# Replacements in an antibody Fv designed against Mvol_0252

The target was the UPF0235 protein Mvol_0252 from Methanococcus voltae.

Target sequence: MSKSAELTKLLDEVVKEASNGVYVNIDVSTNAKKNEIGKINEWRKRLEIRIKQQPVEGKANKAILKFIKSELNLKTDVEIATGSTNSQKTLFFKDLDKNTILKKLNLLNSID

Starting Fv, with its heavy chain (HC) and light chain (LC) each numbered sequentially: VH: EVQLQESGTELVKPGASVKISCKASGYTFTDHNMHWVKQRPEQGLEWIGYIRPRDGGTKYNEKFKVKATLTADQSSSTAYMQLNSLTSEDSAVYFCKRPGYSLFSREYWGQGTTLTVSS VL: DIELTQSPSSLSASLGGKVTITCKASQDVYNLLGWYQHKPGKGPRLLIHYADKLAPGIPSRFRGSGSGRDYSFSISNLEGGDIATYYCLQDLGTVTFGGGTKLEIK

Modelled complex:
């Protein structure tokens, strides 16, 4: 299988397009030095997100959603589809397509 | 209050075309995609596609890509579906649907438009 | 395209009872699966989304479960108002409905 086909397959596991928007599987690390969108973890099949906040669930979730909305310059709020109490979460991006979210997340240029 | 008001019952002949309307009120029309669903007795529900009113972008179920054309008019807050080359297989109830504002918000449906294709 | 096989096609049950409906996808749909109630003369009503999340205003006697390709939907404490046809729906890439299950209550 070519490297391009392997990347496409990995991205399809991390990012799912639905009729009303796009779902992105993430893995959250708290207590980080800075807020940061990281790289895809290939064996977890998730985009790594780093957040400065301590793992107090309600506050960390709000910080993640605010950071992602601001960092990607989104017009609509980001939502947690599942994993509210778990470091492994799925985010939902309303009314965006897969190519748009991949570009905004810089995932086509991820090198690990 | 969000409302989706569809055009009324249509009786048409085979080979003709029809344009079904869905007038939206109670929200900002350009903030949500508009979906269309076909319902036939005994065959159930089929998704036709959606239109994005802000820019006219569409997505279709491949089965309906030739049969249906979706458009929207921002000034009248109305979505349209044109069905071409009508046959008896097109006789159905057609619904417009607006998805929820968020994943945990209510979605809204039109009342349905009954289309009968008969000679 | 993704196909959904919904079973059974019809059910008969008693008031206060419980029914279970299954939906099998031709491929993994990653919990992008919902359940709709449809009564004649009305638009469909969303009951369950994302496999197991209740839609707004839906009582908890409606439940969804499953993952991968295999999903289930149940109604407990059946009421006369539950007489309807129920559909599963998947939303990965495109939208596909299952064949439906017609529920009658004795």
């Amino acid at each position: 299988m070519s490297k391009s086909a392997e990347l496409t397959k990995l991205l399809d596991e991390v990012v799912k397009e639905a009729s009303n928007g796009v779902y992105v599987n993430i893995d959250v690390s708290t207590n980080a030095k800075k807020n940061e969108i990281g790289k895809i973890n290939e064996w977890r099949k998730r985009l790594e997100i780093r957040i400065k906040q301590q793992p107090v669930e309600g506050k960390a979730n709000k910080a993640i959603l605010k950071f992602i909305k601001s960092e990607l310059n989104l017009k609509t709020d980001v939502e947690i589809a599942t994993g509210s109490t778990n470091s492994q979460k799925t985010l939902f991006f309303k009314d965006l397509d897969k190519n748009t979210i991949l570009k905004k997340l810089n995932l086509l240029n991820s090198i690990d | 209050e969000v409302q989706l008001q569809e055009s009324g019952t249509e009786l048409v002949k085979p080979g003709a075309s029809v344009k079904i309307s869905c007038k939206a009120s109670g929200y900002t029309f350009t903030d949500h995609n508009m979906h269309w669903v076909k319902q036939r007795p005994e065959q159930g529900l089929e998704w036709i596609g959606y239109i994005r009113p802000r820019d006219g972008g569409t997505k279709y179920n491949e089965k309906f890509k030739v049969k249906a054309t979706l458009t929207a008019d921002q000034s009248s807050s109305t979505a349209y579906m044109q069905l071409n080359s009508l046959t008896s297989e097109d006789s159905a109830v057609y619904f417009c649907k607006r998805p929820g504002y968020s994943l945990f918000s209510r979605e809204y449906w039109g009342q349905g438009t009954t289309l009968t294709v008969s000679s | 395209d993704i196909e959904l096989t919904q079973s059974p096609s019809s059910l008969s049950a008693s008031l206060g009872g419980k029914v279970t409906i299954t939906c099998k996808a031709s491929q993994d749909v990653y919990n992008l699966l919902g359940w709709y109630q449809h009564k004649p003369g009305k638009g469909p009503r969303l009951l369950i989304h994302y496999a197991d999340k209740l839609a707004p205003g839906i009582p908890s006697r409606f439940r969804g479960s499953g993952s991968g390709r295999d999903y289930s939907f149940s109604i407990s404490n059946l009421e006369g108002g539950d007489i309807a046809t129920y559909y599963c729906l998947q939303d990965l890439g495109t939208v596909t409905f299952g064949g439906g299950t017609k529920l009658e209550i004795k």

Every structure and binding outcome described here was computed rather than measured.

## 1. HC N33E

The first variant carried HC N33E in CDR-H1, where the asparagine grazed target S19 and D95. Predicted affinity decreased relative to the starting design, which remained the parent.

The glutamate kept only faint contact with target S19. A negative charge so near target D95 was probably unfavorable.

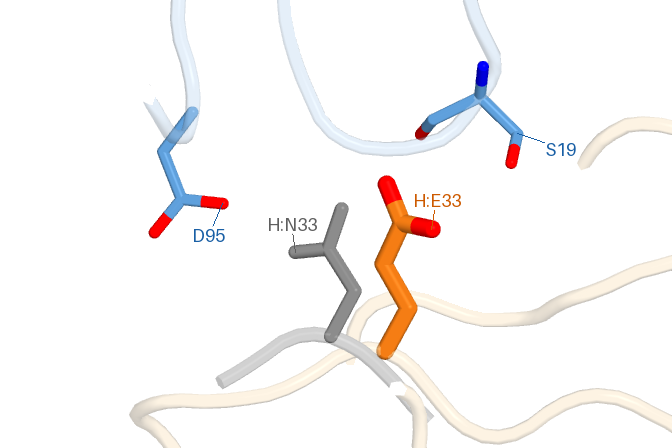
HC N33E near target S19 and D95, with the old side chain gray, the new one orange and target residues blue. Only one of the repeated predictions is pictured each time, with dashes for its possible hydrogen bonds; some don't hold up in repeat predictions, and the text doesn't count them.

## 2. LC Y30F

LC Y30F removed the hydroxyl from a CDR-L1 tyrosine that hydrogen-bonded to target E13 and lay against K16. The replacement was predicted to be binding-neutral and was not kept.

Phenylalanine held onto target K16 but lost the bond to E13, while LC Y50 slipped off target A81. The hydroxyl apparently added little, perhaps because water could satisfy the glutamate equally well.

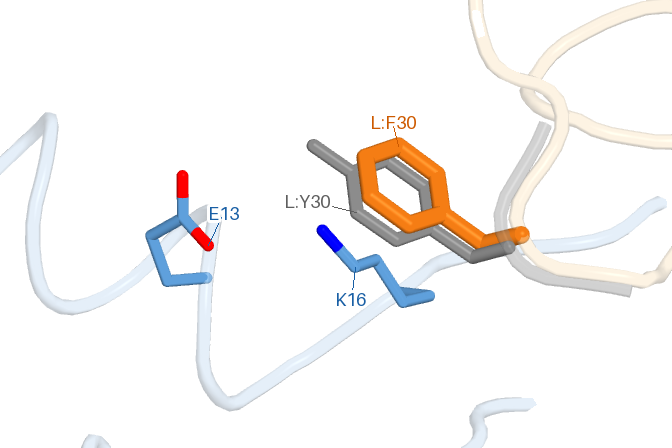
LC Y30F beside target E13 and K16.

## 3. LC A55Q

LC A55Q changed a CDR-L2 alanine that had no lasting contact with the target. Swapped into the parent, it boosted predicted binding, and this variant became the new parent.

The glutamine did not engage the target either, but a salt bridge appeared between HC K59 and target E17. An indirect effect on the pose was possible, though the local contacts did not explain the gain.

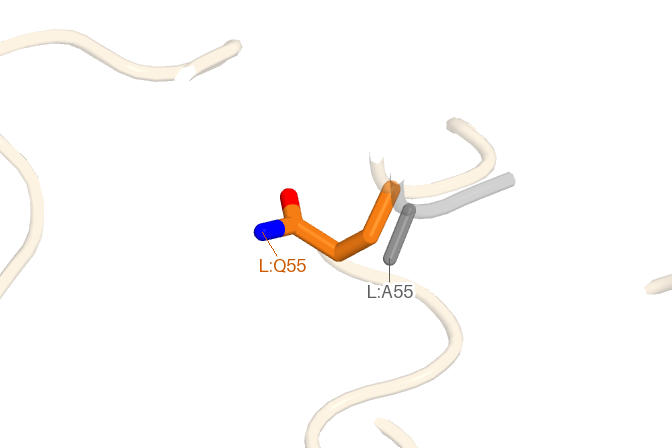
LC A55Q, with no target residue near enough to be drawn.

## 4. LC D91S

LC D91S replaced a CDR-L3 aspartate that rested against target A18 and S19 and hydrogen-bonded to the backbone and side chain of S19. This variant was predicted to bind worse than the parent and was dropped.

Serine made only a backbone-to-backbone bond with target S19, and HC Y50 lost its contact with that residue. The short hydroxyl side chain probably could not reproduce the reach and accepting geometry of the carboxylate.

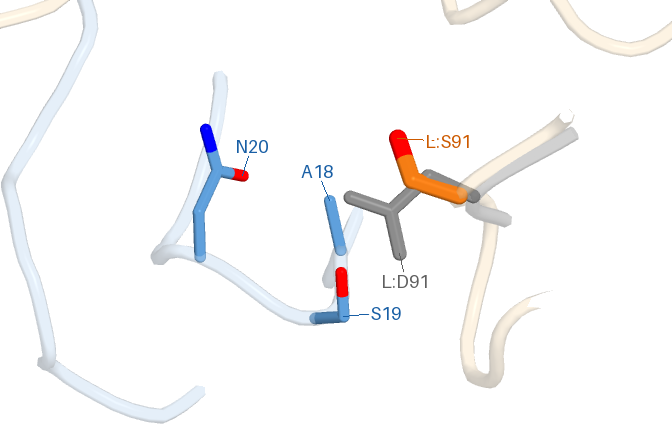
LC D91S with target A18, S19 and N20.

## 5. HC G100M

HC G100M added a side chain to a CDR-H3 glycine that only brushed target K94. The modeled complex suggested tighter binding than in the parent, and the replacement was carried forward.

The methionine backbone hydrogen-bonded to target N20. HC N33 gained a bond to the target S19 backbone, HC P99 met target N20, and HC Y101 settled against target K94. In exchange, HC D31 and HC H32 lost their bonds to target K94, and HC H35 left target S19. Replacing a flexible glycine may have favored a loop shape that fitted this surface better.

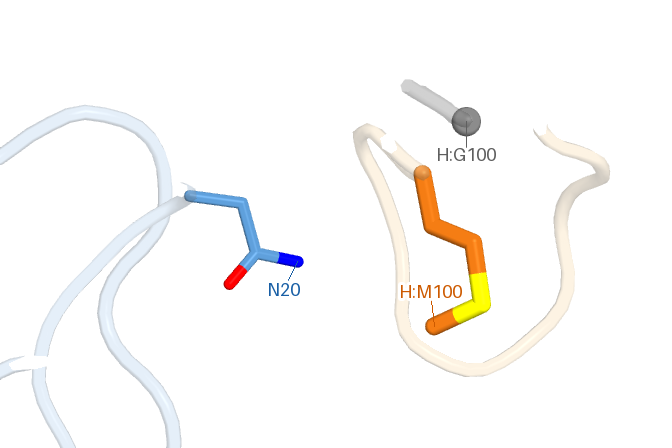
HC G100M beside target N20.

## 6. LC Y50L

LC Y50L replaced a CDR-L2 tyrosine that lay across target Y23, A81 and T82. Predicted binding was preserved in the mutant, and the parent stayed.

Leucine reached only target Y23, and LC K53 lost its hydrogen bond to the target A81 backbone. A hydrophobic contact with target Y23 seemed sufficient at this position.

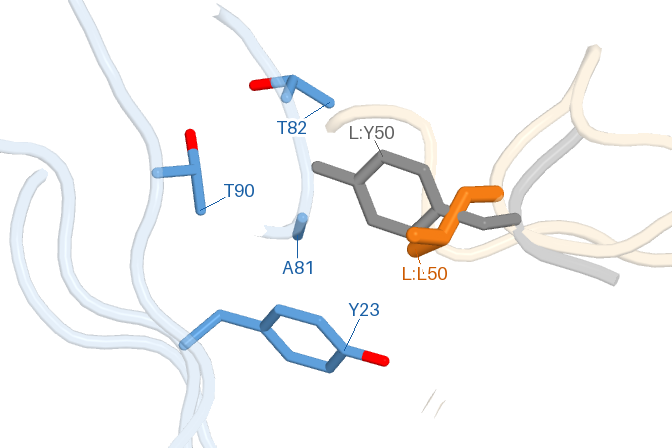
LC Y50L with target Y23, A81, T82 and T90.

## 7. HC Y50H + HC F104L + LC L32D + LC L92R

This variant combined HC Y50H + HC F104L + LC L32D + LC L92R, at positions that contacted target S19, E79, Y23 and K16, respectively. Predicted affinity decreased sharply relative to the parent, and the set was discarded.

The complex could not be modeled reliably, so the new contacts were unknown. An aspartate against the target Y23 ring or an arginine beside the positive target K16 could have been costly, but no single replacement could be blamed.

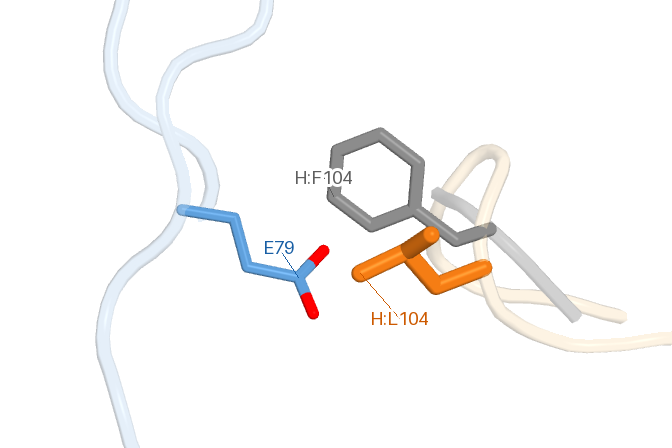
HC F104L near target E79, with the variant superimposed on the parent's pose.

## 8. HC L103F

HC L103F enlarged a CDR-H3 leucine that nestled among target Y23, E79, A81 and F92, with a backbone hydrogen bond to E79. It was computed to be binding-neutral and was not adopted.

Phenylalanine kept the backbone bond and the contacts with target Y23, A81 and F92, but no longer pressed against E79. The HC K59 salt bridge disappeared, as did the contacts of LC Y50 and LC K53 with target A81. This largely nonpolar patch on the target's strands appeared to accept either hydrophobic side chain.

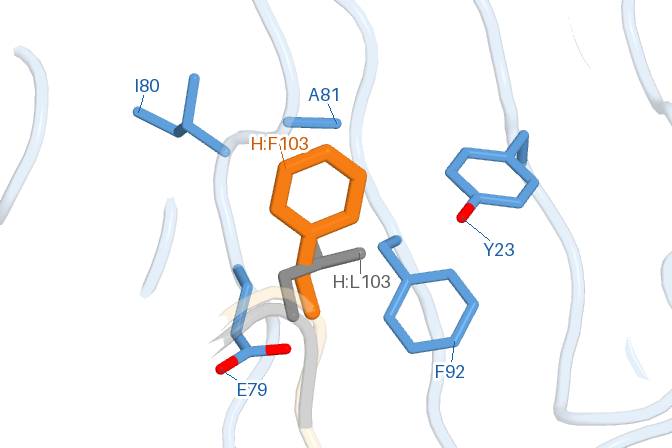
HC L103F among target Y23, E79, I80, A81 and F92.

## 9. LC Y30F

LC Y30F recurred, now in the parent carrying LC A55Q + HC G100M, where the tyrosine still bonded to target E13 and leaned on K16. Swapped in, it did not appreciably alter predicted binding and was left out.

The ring stayed on target K16, while the bond to target E13 and the HC K59 salt bridge were lost. The hydroxyl thus looked dispensable in both backgrounds.

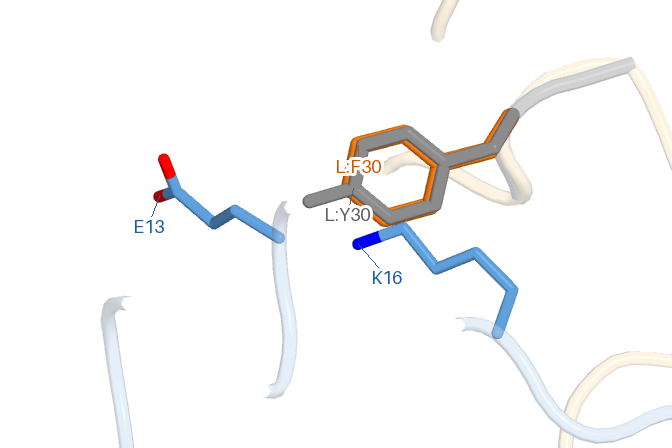
LC Y30F with target E13 and K16.

## 10. HC N33S

HC N33S shortened the asparagine that now hydrogen-bonded to the target S19 backbone. The variant was expected to bind about as well as the parent, which was retained.

Serine only skimmed target S19, so that bond seemed to be worth little. This supported the inference that glutamate had hurt here through its charge.

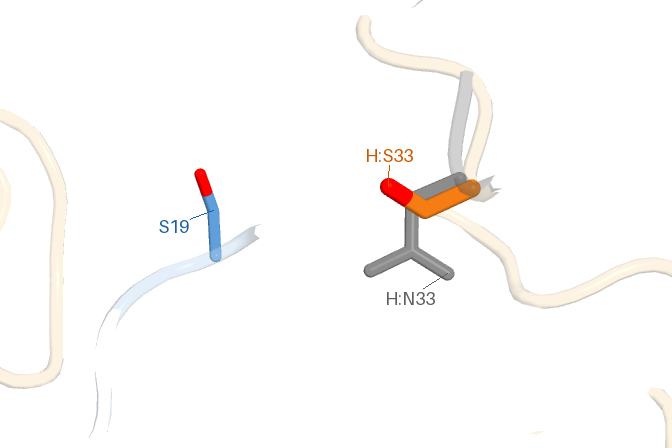
HC N33S beside target S19.

## 11. LC L92S

LC L92S replaced a CDR-L3 leucine that lay against target K16. The modeled complex suggested looser binding than in the parent, and the variant was set aside.

Serine left target K16 and made only glancing contact with E17. The HC K59 salt bridge and the bond from LC Y30 to target E13 also went. Those losses had been tolerated in variant 9, so the likelier cost was the missing nonpolar cover over the hydrocarbon stem of target K16.

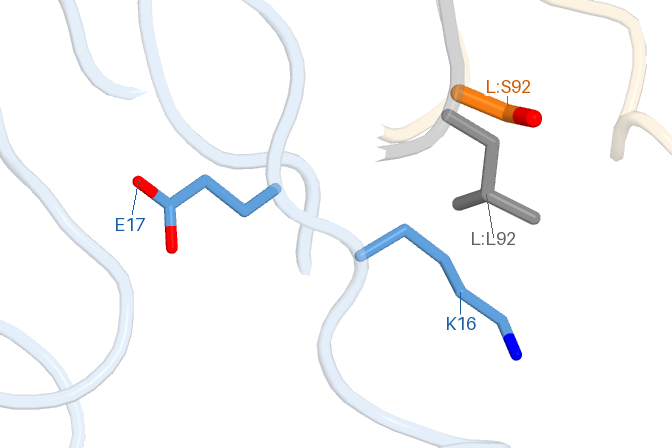
LC L92S near target K16 and E17.

## 12. HC G57N + HC M100P + HC F104Y + LC Y30H

The replacements were HC G57N + HC M100P + HC F104Y + LC Y30H. In the parent, HC G57 in CDR-H2 had no stable target contact, HC M100 bonded to target N20, HC F104 rested on target E79, and LC Y30 engaged target E13 and K16. Computed binding was preserved in the mutant, and the parent was unchanged.

HC N57 and HC Y104 made no persistent contact, HC P100 kept the backbone bond to target N20, and LC H30 both touched and hydrogen-bonded to target K16. HC H35 bonded to target S19, HC R52 formed a salt bridge with target D97, and HC S102 met target K94, while the HC K59 bridge was lost. Gains and losses may have cancelled, but their separate effects were not resolved.

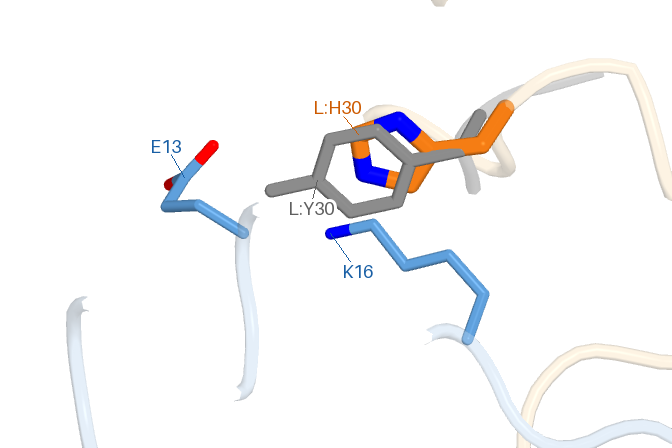
LC Y30H beside target E13 and K16.

## 13. LC G93R

LC G93R put a long, charged side chain on a CDR-L3 glycine whose backbone hydrogen-bonded to that of target E17. Predicted affinity was maintained relative to the parent, and the replacement was not kept.

Arginine retained the backbone bond, although the HC K59 salt bridge and the LC Y30 bond to target E13 disappeared. The position seemed to work through its main chain, without requiring glycine.

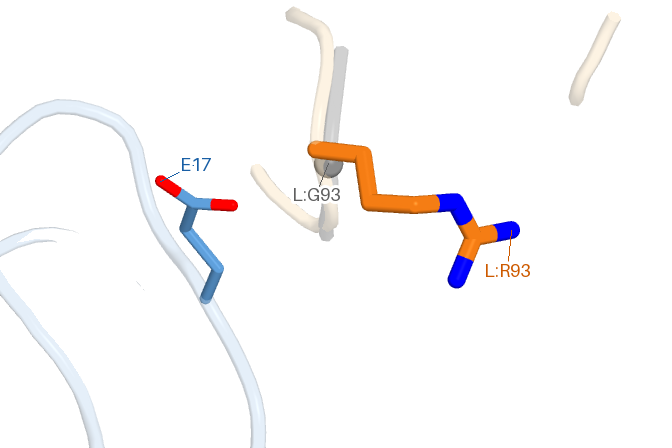
LC G93R next to target E17.

## 14. HC L103Y

HC L103Y replaced the leucine seated among target Y23, E79, A81 and F92. It was predicted to hinder binding severely and was rejected.

Tyrosine kept the contacts with target Y23 and A81 and the backbone bond to E79, but no longer lay against F92 or E79. HC F104 also left target E79, and LC Y50 and LC K53 left target A81, while HC H35 regained target S19. Since phenylalanine had been tolerated, the hydroxyl was the likely cause, through added length or the cost of burying a polar group.

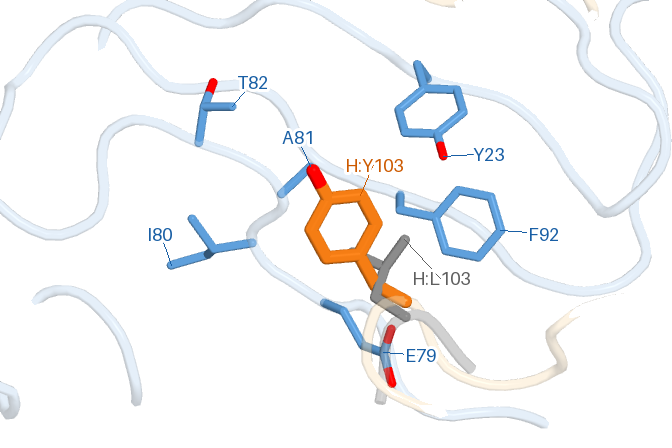
HC L103Y among target Y23, E79, I80, A81, T82 and F92.

## 15. HC D31S + HC N33Q + HC L103F + HC S105G

This variant combined HC D31S + HC N33Q + HC L103F + HC S105G. In CDR-H1, HC D31 sat near the like-charged target D95 and HC N33 bonded to the target S19 backbone. In CDR-H3, HC L103 occupied the nonpolar patch and HC S105 had no lasting target contact. Swapped into the parent, the set boosted predicted binding and was carried forward.

HC Q33 kept the bond to target S19, and HC F103 covered target Y23, A81 and F92 with the backbone bond to E79 intact. HC S31 and HC G105 made no sustained contact. The HC K59 salt bridge, the HC P99 contact with target N20 and the LC Y30 bond to target E13 were lost. Relief of repulsion near target D95 was a plausible reason for the gain, but only HC L103F had been tested alone, with a neutral result, so the credit belonged to the set.

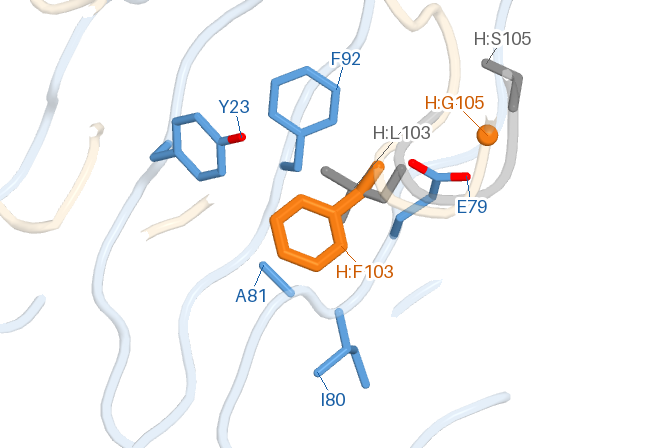
HC L103F + HC S105G with target Y23, E79, I80, A81 and F92.

## Final design and what the predictions favored

Variant 15 was the best design overall and was predicted to bind far better than the start. It carried HC D31S + HC N33Q + HC G100M + HC L103F + HC S105G + LC A55Q.

Final sequence: VH: EVQLQESGTELVKPGASVKISCKASGYTFTSHQMHWVKQRPEQGLEWIGYIRPRDGGTKYNEKFKVKATLTADQSSSTAYMQLNSLTSEDSAVYFCKRPMYSFFGREYWGQGTTLTVSS VL: DIELTQSPSSLSASLGGKVTITCKASQDVYNLLGWYQHKPGKGPRLLIHYADKLQPGIPSRFRGSGSGRDYSFSISNLEGGDIATYYCLQDLGTVTFGGGTKLEIK

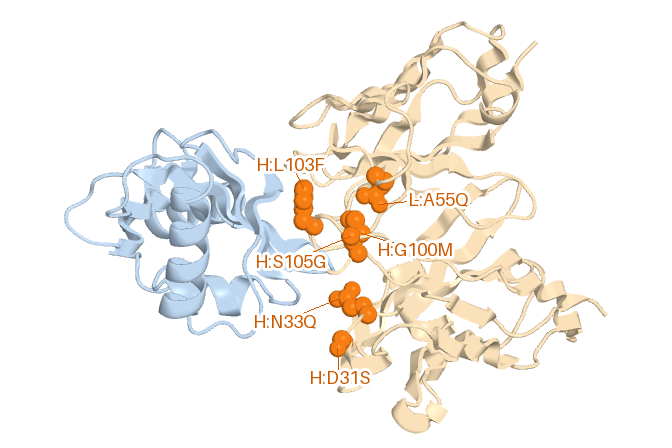
The whole final complex, with the target pale blue, the binder pale orange and side chains that differ from the start as orange spheres.

The confidently modeled interface centered on two target regions. On the strand surface formed by target Y23, E79, A81 and F92, the predictions favored leucine or phenylalanine at HC 103. Around it, LC L32 and a tyrosine or leucine at LC 50 covered target Y23, while HC S102 and HC F104 engaged target E79.

Along target K16 to N20, they favored aspartate at LC 91 to hydrogen-bond with target S19. Leucine was preferred to serine at LC 92, although its contact with target K16 was not evident in the final model. LC 93 and HC 100 bonded through their backbones, with glycine or arginine accepted at the former and methionine preferred to glycine at the latter. The LC Y30 hydroxyl and the HC K59 salt bridge appeared optional, and glutamine was favored at LC 55 without touching the target.

Near target D95, which paired with HC R54 in the final model, the predictions leaned toward neutral residues at HC 31 and HC 33. They argued against glutamate at HC 33, serine at LC 91 or LC 92 and, most strongly among single replacements, tyrosine at HC 103.